The target was a DUF86 domain-containing protein from Lactobacillaceae, possibly a single domain of it. Its site was a mostly helical surface on which a small nonpolar patch was bordered by acidic residues and by a polar rim. The binder was a helical miniprotein of 81 residues. All structures and effects on binding described here were computed, not measured in a laboratory.

Target sequence: MSHKETMTNRDVLELMLKYADEVEGTIKRFGDDYQLFVNDFVYYNALSMPIYQFAEQSLNLSENVKKLFGEINWHPIRGMRNLFAHAYGSMSPIDIWETAHEDLPELKTQLRQILADQSPILNETADGRKND

Starting binder: SEEEERELLPQIRKYYRAVLWMLMFIPDNSEFQRELDKIAAEQRYPGRYEELLEEAERLYRRVRRYLSEADERSGRGGRRR

The two are predicted to dock like this:
């Protein structure tokens, strides 16, 4: 990914997919067992960080992308990011676990479909954090 | 039944999580939060999963609509929060 000044919407979507892959990789590495997750702070943090980064990157997607692909409800993703940023210590482990197992695989499929559409807006700058 | 629980509870939980995350954007959300808490409490009563799924979906749609309307009121101006 570019480490320069700007990313396209395509770059952001691909980075989000990378973080979704890291969630899957973390589960494979530590074990697909909820009790292992809640009882090992290393596992808990290792699963949580790529989920946070997935949500963080979604904030960079332009409004045009979010409108064009409005069947995805982008609000829960943004809310999830806000909880990680401001209230990480009070998050419920079961909600994190279910996000990793139920929500992210579905979002991953949807993001792949967006990339497959080849819409020209994917080549535009990912300016979702700037004032529009 | 156990089969209904296995099929319906994950769907109820999916709506629950979506609403939980969306409420972060609603400062005066006490009525929505009370409804969400009711859904969480009622998950313990297996005979009600079909009704509970309908309730969870309705709450999800109401909160999503509320946020879409709030975005329309603020989005054209580009104002900071």

In the starting model, the binder's first helix set Arg13, Lys14 and Arg17 against the target's acidic Asp95, Glu98, Asp103 and Glu106, and laid Trp21 on the patch formed by target Pro76, Gly79, Met80 and Leu83. Its third helix met the rim at target Asn73 and His75. Each step made one or more swaps in the template, meaning the best design up to that point.

## Step 1: F25D

The thing to know about F25D is that it greatly strengthened the predicted interaction. Phe25, on the binder's first helix, had rested against target Arg78 and Gly79. Aspartate kept the contact with Arg78, formed a salt bridge to it and hydrogen-bonded to target Asn82, so it probably answered polar groups that a phenyl ring could only cover. Elsewhere, binder Asp71 also paired with Arg78, binder Leu20 reached target Asp95, and binder Trp21 exchanged a contact with target Met91 for a hydrogen bond to Thr99. The variant became the template.

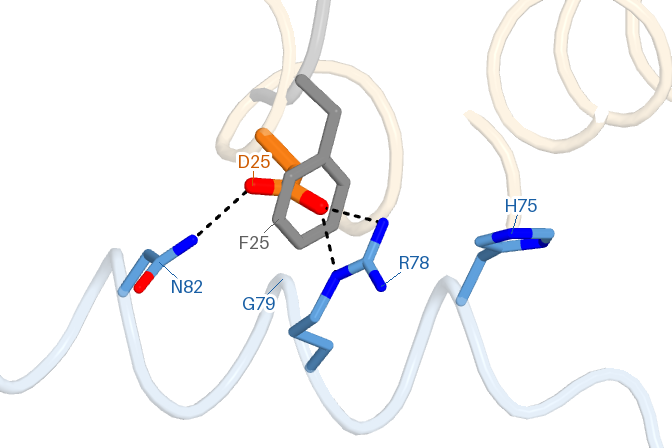
F25D is shown with the old side chain in gray, the new one in orange, and target His75, Arg78, Gly79 and Asn82 in blue. Only one of the repeated predictions is pictured each time, with dashes for its possible hydrogen bonds; the text follows the consensus of the predictions, so the two can differ.

## Step 2: R64K

Carrying R64K, the modelled complex appeared about as stable as the template. On the third helix, lysine lay against target Asn73 as arginine had, but lacked its hydrogen bond to the backbone of target Gly70. That bond seemed to contribute little, and the swap was not kept.

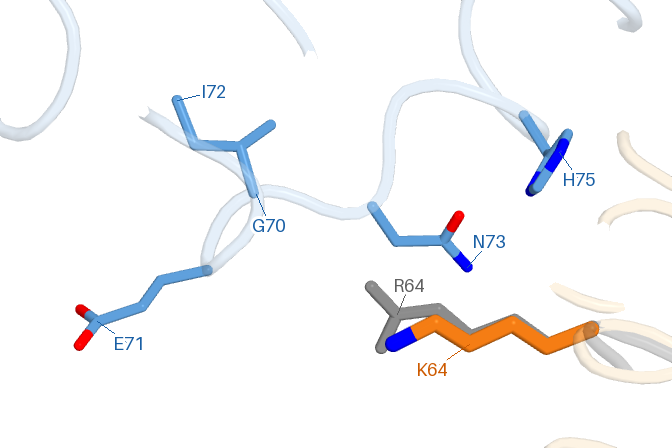
R64K is shown near target Gly70, Asn73 and His75.

## Step 3: Y16K

Y16K was predicted to impair binding. Tyr16, on the first helix, had only grazed target Asp95, and lysine found no lasting partner. However, binder Arg13 lost its salt bridges to target Asp95 and Glu98. The tyrosine may have helped position Arg13, or a new positive charge one turn away may have displaced it. Tyr16 stayed.

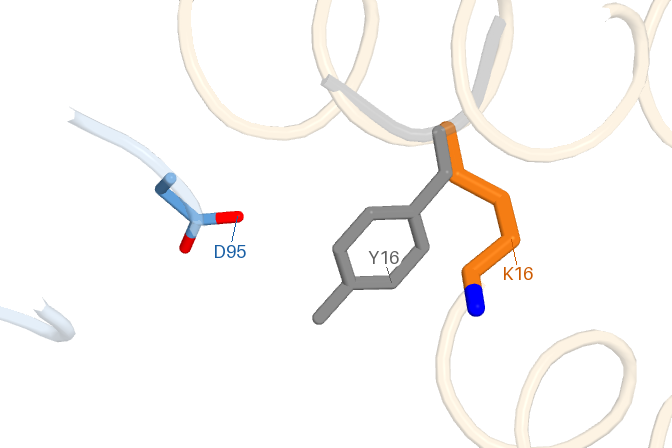
Y16K is shown beside target Asp95.

## Step 4: R64H

The R64H variant showed essentially unchanged binding in the model. Histidine gave up the bond to target Gly70, but both touched and hydrogen-bonded to target Asn73 and His75. Binder Ala18 reached target Pro76, while binder Trp21 regained target Met91 and released Thr99. The gains and losses may have offset each other, and the template stood.

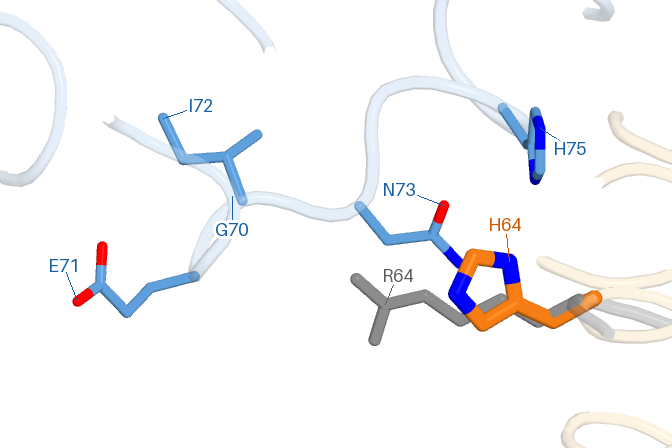
R64H is shown with the target's Gly70 to Asn73 stretch and His75.

## Step 5: R17K, L67V and S68V

Introduced into the template, R17K, L67V and S68V produced a large loss in predicted binding. Lys17 preserved the salt bridges to target Glu98 and Asp103, and the two third-helix valines met target His75 much as their predecessors had. Elsewhere, binder Leu20 left target Asp95, the hydrogen bonds to target Thr99 and Gly70 disappeared, and binder Arg76 approached the similarly charged target Lys66. These scattered changes suggested a poorer overall fit, though no single swap could be blamed. All three were dropped.

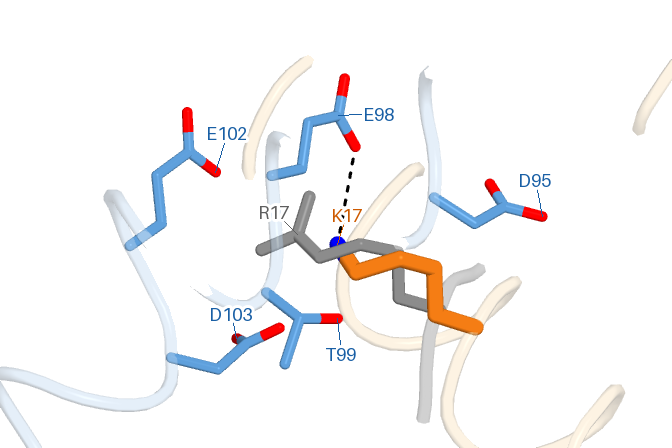
R17K is shown among target Asp95, Glu98, Thr99, Glu102 and Asp103.

## Step 6: W21F

The main point about W21F was that it made the computed interaction much stronger. At the centre of the site, phenylalanine retained tryptophan's contacts with target Pro76, Met80 and Leu83 and added Gly79, while giving up Asp95 and the hydrogen bond to Thr99. Glycine leaves a shallow hollow on a helix, and the smaller ring probably settled there more closely. Binder Arg17, Ala18 and Met24 also gained contacts, with target Asp95, Pro76 and Asn82 respectively. The swap joined F25D in the template.

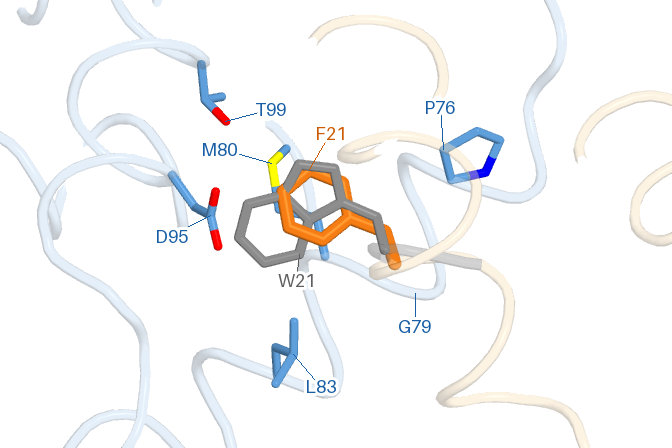
W21F is shown with target Pro76, Gly79, Met80, Leu83, Asp95 and Thr99.

## Step 7: A18M

With A18M, the complex was predicted to be about as stable as the template. Alanine on the first helix already touched target Pro76, and the longer methionine reached nothing further, while binder Arg17 slipped off target Asp95. The extra bulk brought no evident benefit and was not kept.

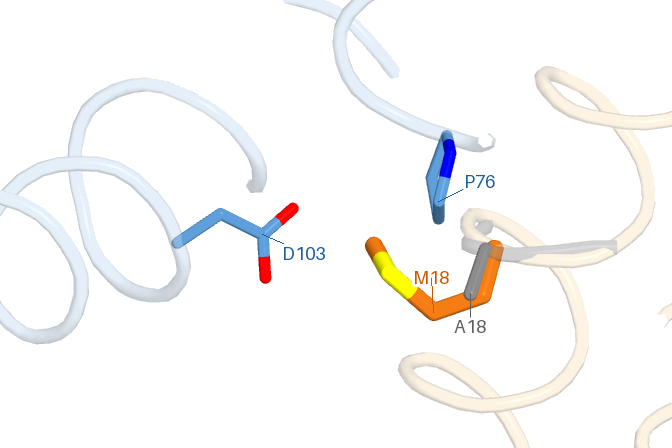
A18M is shown near target Pro76 and Asp103.

## Step 8: R13E

R13E appeared to impair predicted binding severely. Binder Arg13 had formed salt bridges with target Asp95 and Glu98. The variant could not be placed reliably on the target, so its contacts were unknown, but a carboxylate facing two others would be expected to turn attraction into repulsion. Arg13 stayed.

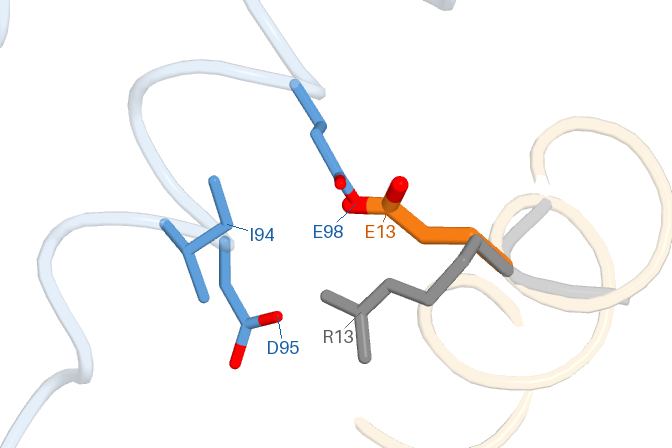
R13E, laid onto the earlier design's pose, is shown with target Ile94, Asp95 and Glu98.

## Step 9: K14L, R64F and S68M

The variant with K14L, R64F and S68M showed far poorer predicted binding, and the model gave it no dependable orientation. Leucine could not reproduce the salt bridge from binder Lys14 to target Glu106, and the other swaps placed bulky nonpolar groups where the binder had faced target Asn73 and His75. A mismatch with these polar surfaces was plausible, but the effects could not be separated. The template was retained.

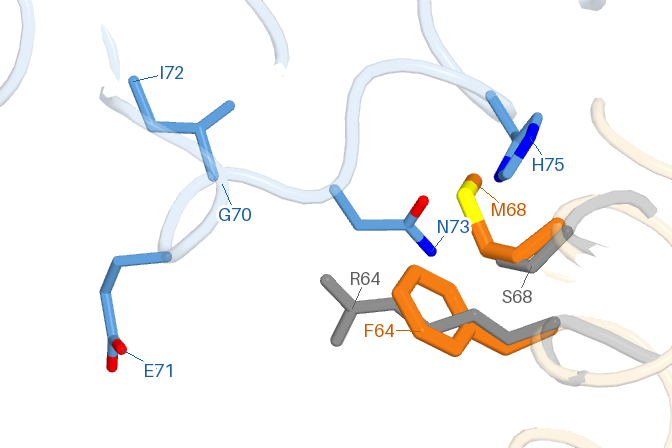
R64F and S68M, laid onto the earlier design's pose, are shown near target Gly70, Asn73 and His75.

## Step 10: R17Q, L67A and D71N

Made together in the template, R17Q, L67A and D71N produced a steep fall in computed binding. Again no trustworthy arrangement emerged. Binder Arg17 had paired with target Glu98 and Asp103, while Leu67 had leaned on target His75 and Asp71 had hydrogen-bonded to it. Removing two charges and shortening the leucine may have loosened both helices at once. None of the swaps was kept.

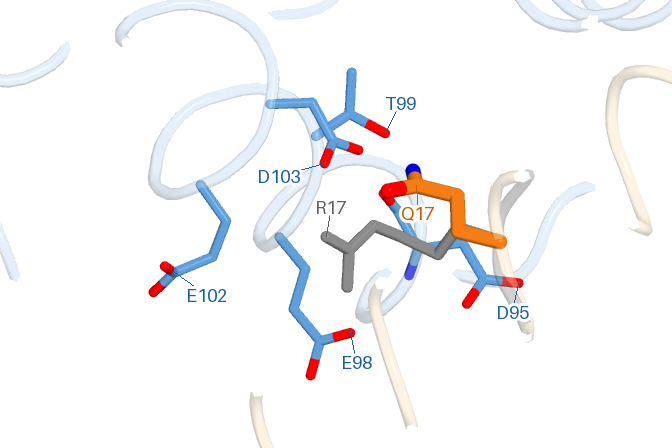
R17Q, laid onto the earlier design's pose, is shown with target Asp95, Glu98 and Asp103.

## Step 11: F21Y

What mattered about F21Y was that it left the predicted interaction much as it was. Tyrosine covered the same nonpolar patch and restored a hydrogen bond to target Thr99. Such a bond must repay the cost of taking a hydroxyl out of water, which may explain the lack of gain. Tryptophan had also made this bond, so the fit of the ring seemed the more important feature. Phe21 stayed.

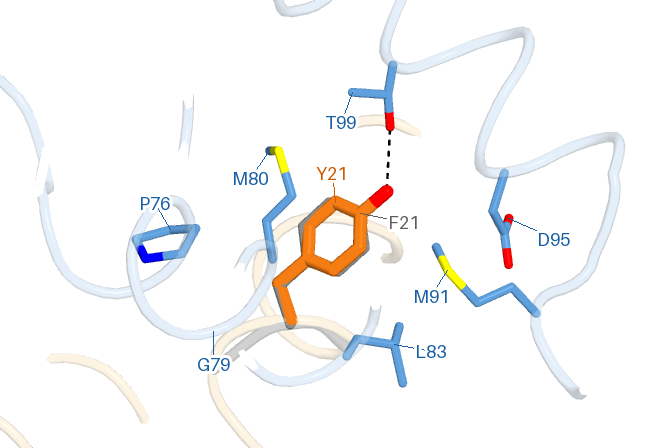
F21Y is shown with target Pro76, Gly79, Met80, Leu83 and Thr99.

## Step 12: E69R

Bearing E69R, the modelled complex seemed about as stable as the template. Neither side chain at this third-helix position held a contact with the target, and only the touch between binder Arg17 and target Asp95 was lost. Unlike position 13, this one tolerated a charge reversal, presumably because it lay outside the interface. The swap was not adopted.

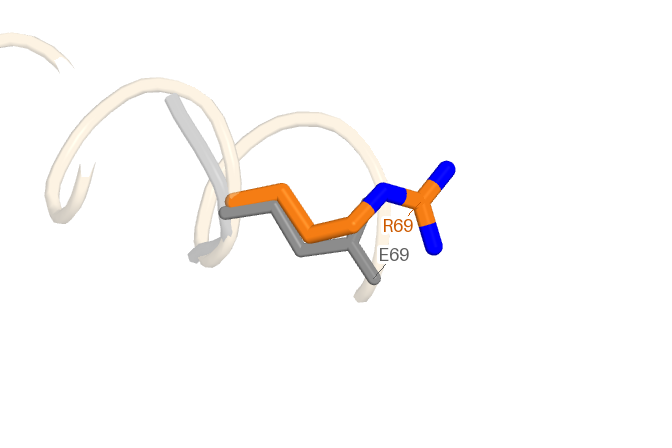
E69R is shown with no target residue close enough to be drawn.

## Step 13: D25N, R64T and S68D

D25N, R64T and S68D together were predicted to improve binding. In the template, binder Asp25 touched target Arg78, by then without a salt bridge, and hydrogen-bonded to Asn82. Asparagine kept both contacts and added hydrogen bonds to the target backbone at His75 and Gly79; its amide can donate to backbone carbonyls, as a carboxylate cannot.

On the third helix, Thr64 hydrogen-bonded to target Asn73 instead of Gly70. Asp68 bonded to target His75, which serine had merely brushed, while binder Asp71 lost its own bond to that residue. The gain probably reflected a better matched polar network, but belonged to the set as a whole. All three swaps entered the template.

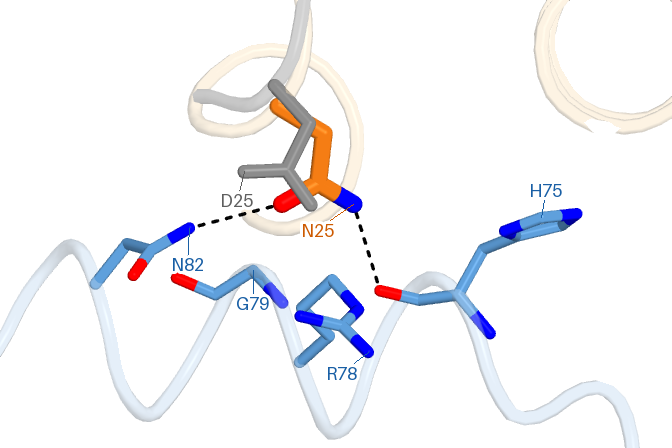
D25N is shown with target His75, Arg78, Gly79 and Asn82.

## Step 14: F21I, L67T and R80T

The variant combining F21I, L67T and R80T showed much poorer binding in the model. Ile21 reached target Met91 but lost Leu83, Thr67 still touched target His75, and the loop residue Thr80 lost a faint contact with target Gly70. Binder Met24 came away from target Gly79 and Asn82, and Asn25 lost its bond to the His75 backbone. New contacts from binder Asp68 to His75 and from Asp71 to target Arg78 did not compensate. The branched isoleucine may have seated the first helix less well than a flat ring, although it was never tested alone. The set was discarded.

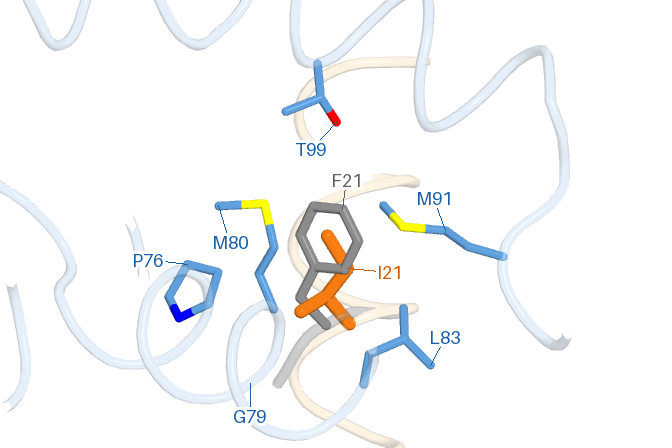
F21I is shown with target Pro76, Gly79, Met80, Leu83 and Met91.

## Step 15: R80K

Placed in the template, R80K produced no net change in predicted binding. Arginine in this binder loop had scarcely reached target Gly70, and lysine made no persistent contact, so little seemed to be at stake. Arg80 stayed.

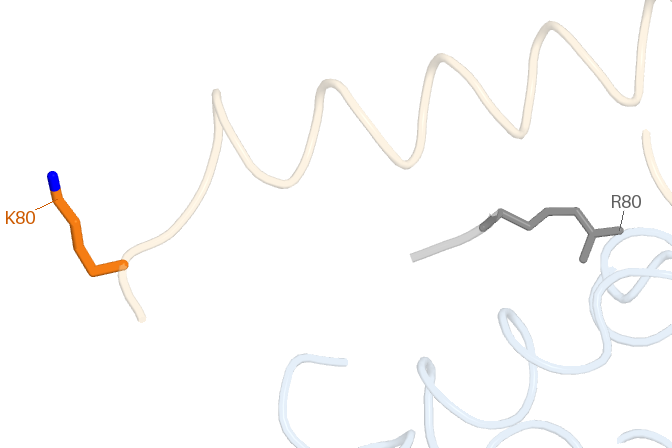
R80K is shown with the old binder laid onto the new pose and no target residue near enough to be drawn.

## Step 16: K14R, F21Y and Y45D

The point about K14R, F21Y and Y45D was that they left the computed interaction about the same. Arg14 formed a salt bridge with target Glu102 in place of Glu106, Tyr21 again added a hydrogen bond to target Thr99, and binder loop position 45 remained without a partner. One ion pair had apparently substituted for another, and the template stood.

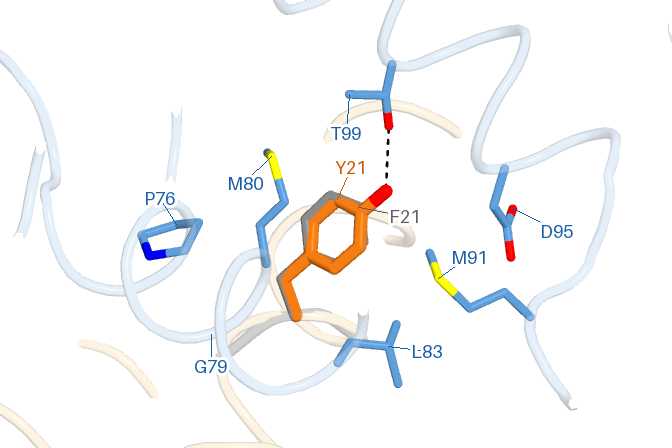
F21Y is shown in this variant among target Pro76, Gly79, Met80, Leu83 and Thr99.

## The best design and what the target favored

The best design was the template from step 13, which differed from the start by W21F, F25N, R64T and S68D. Its predicted binding was far better than that of the start, and its interface was modelled with confidence, although binder Arg76 lay near the like charge of target Arg78.

Final binder: SEEEERELLPQIRKYYRAVLFMLMNIPDNSEFQRELDKIAAEQRYPGRYEELLEEAERLYRRVTRYLDEADERSGRGGRRR

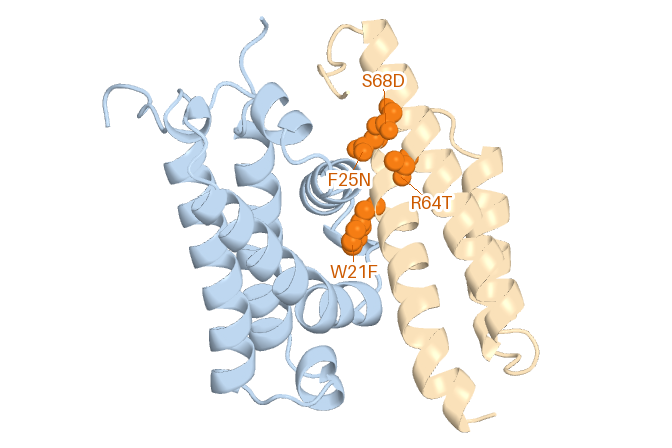
The final complex is shown with the target in pale blue, the binder in pale orange and the side chains that differ from the start as orange spheres.

The predictions favored a single aromatic ring at binder position 21, phenylalanine or tyrosine, over target Pro76, Gly79, Met80 and Leu83, with Ala18, Met22 and Met24 making contacts around it. Facing the target's acidic residues, they favored positive side chains: arginine at 13 and 17, and lysine or arginine at 14, with Tyr16 preserved nearby. At 25 they preferred a short polar group, aspartate or asparagine, to phenylalanine beside target Arg78 and Asn82. Along target Asn73 and His75, the best model combined hydrogen bonds from binder Tyr60, Thr64 and Asp68 with the nonpolar contact of Leu67, though position 64 accepted several polar residues.

The clearest things to avoid were a negative charge at 13 and, less severely, lysine at 16. Combinations that made the polar contacts greasy, or that shortened Leu67 while replacing Arg17 or the ring at 21, were also strongly disfavored. Single swaps at the peripheral positions 69 and 80 made little predicted difference.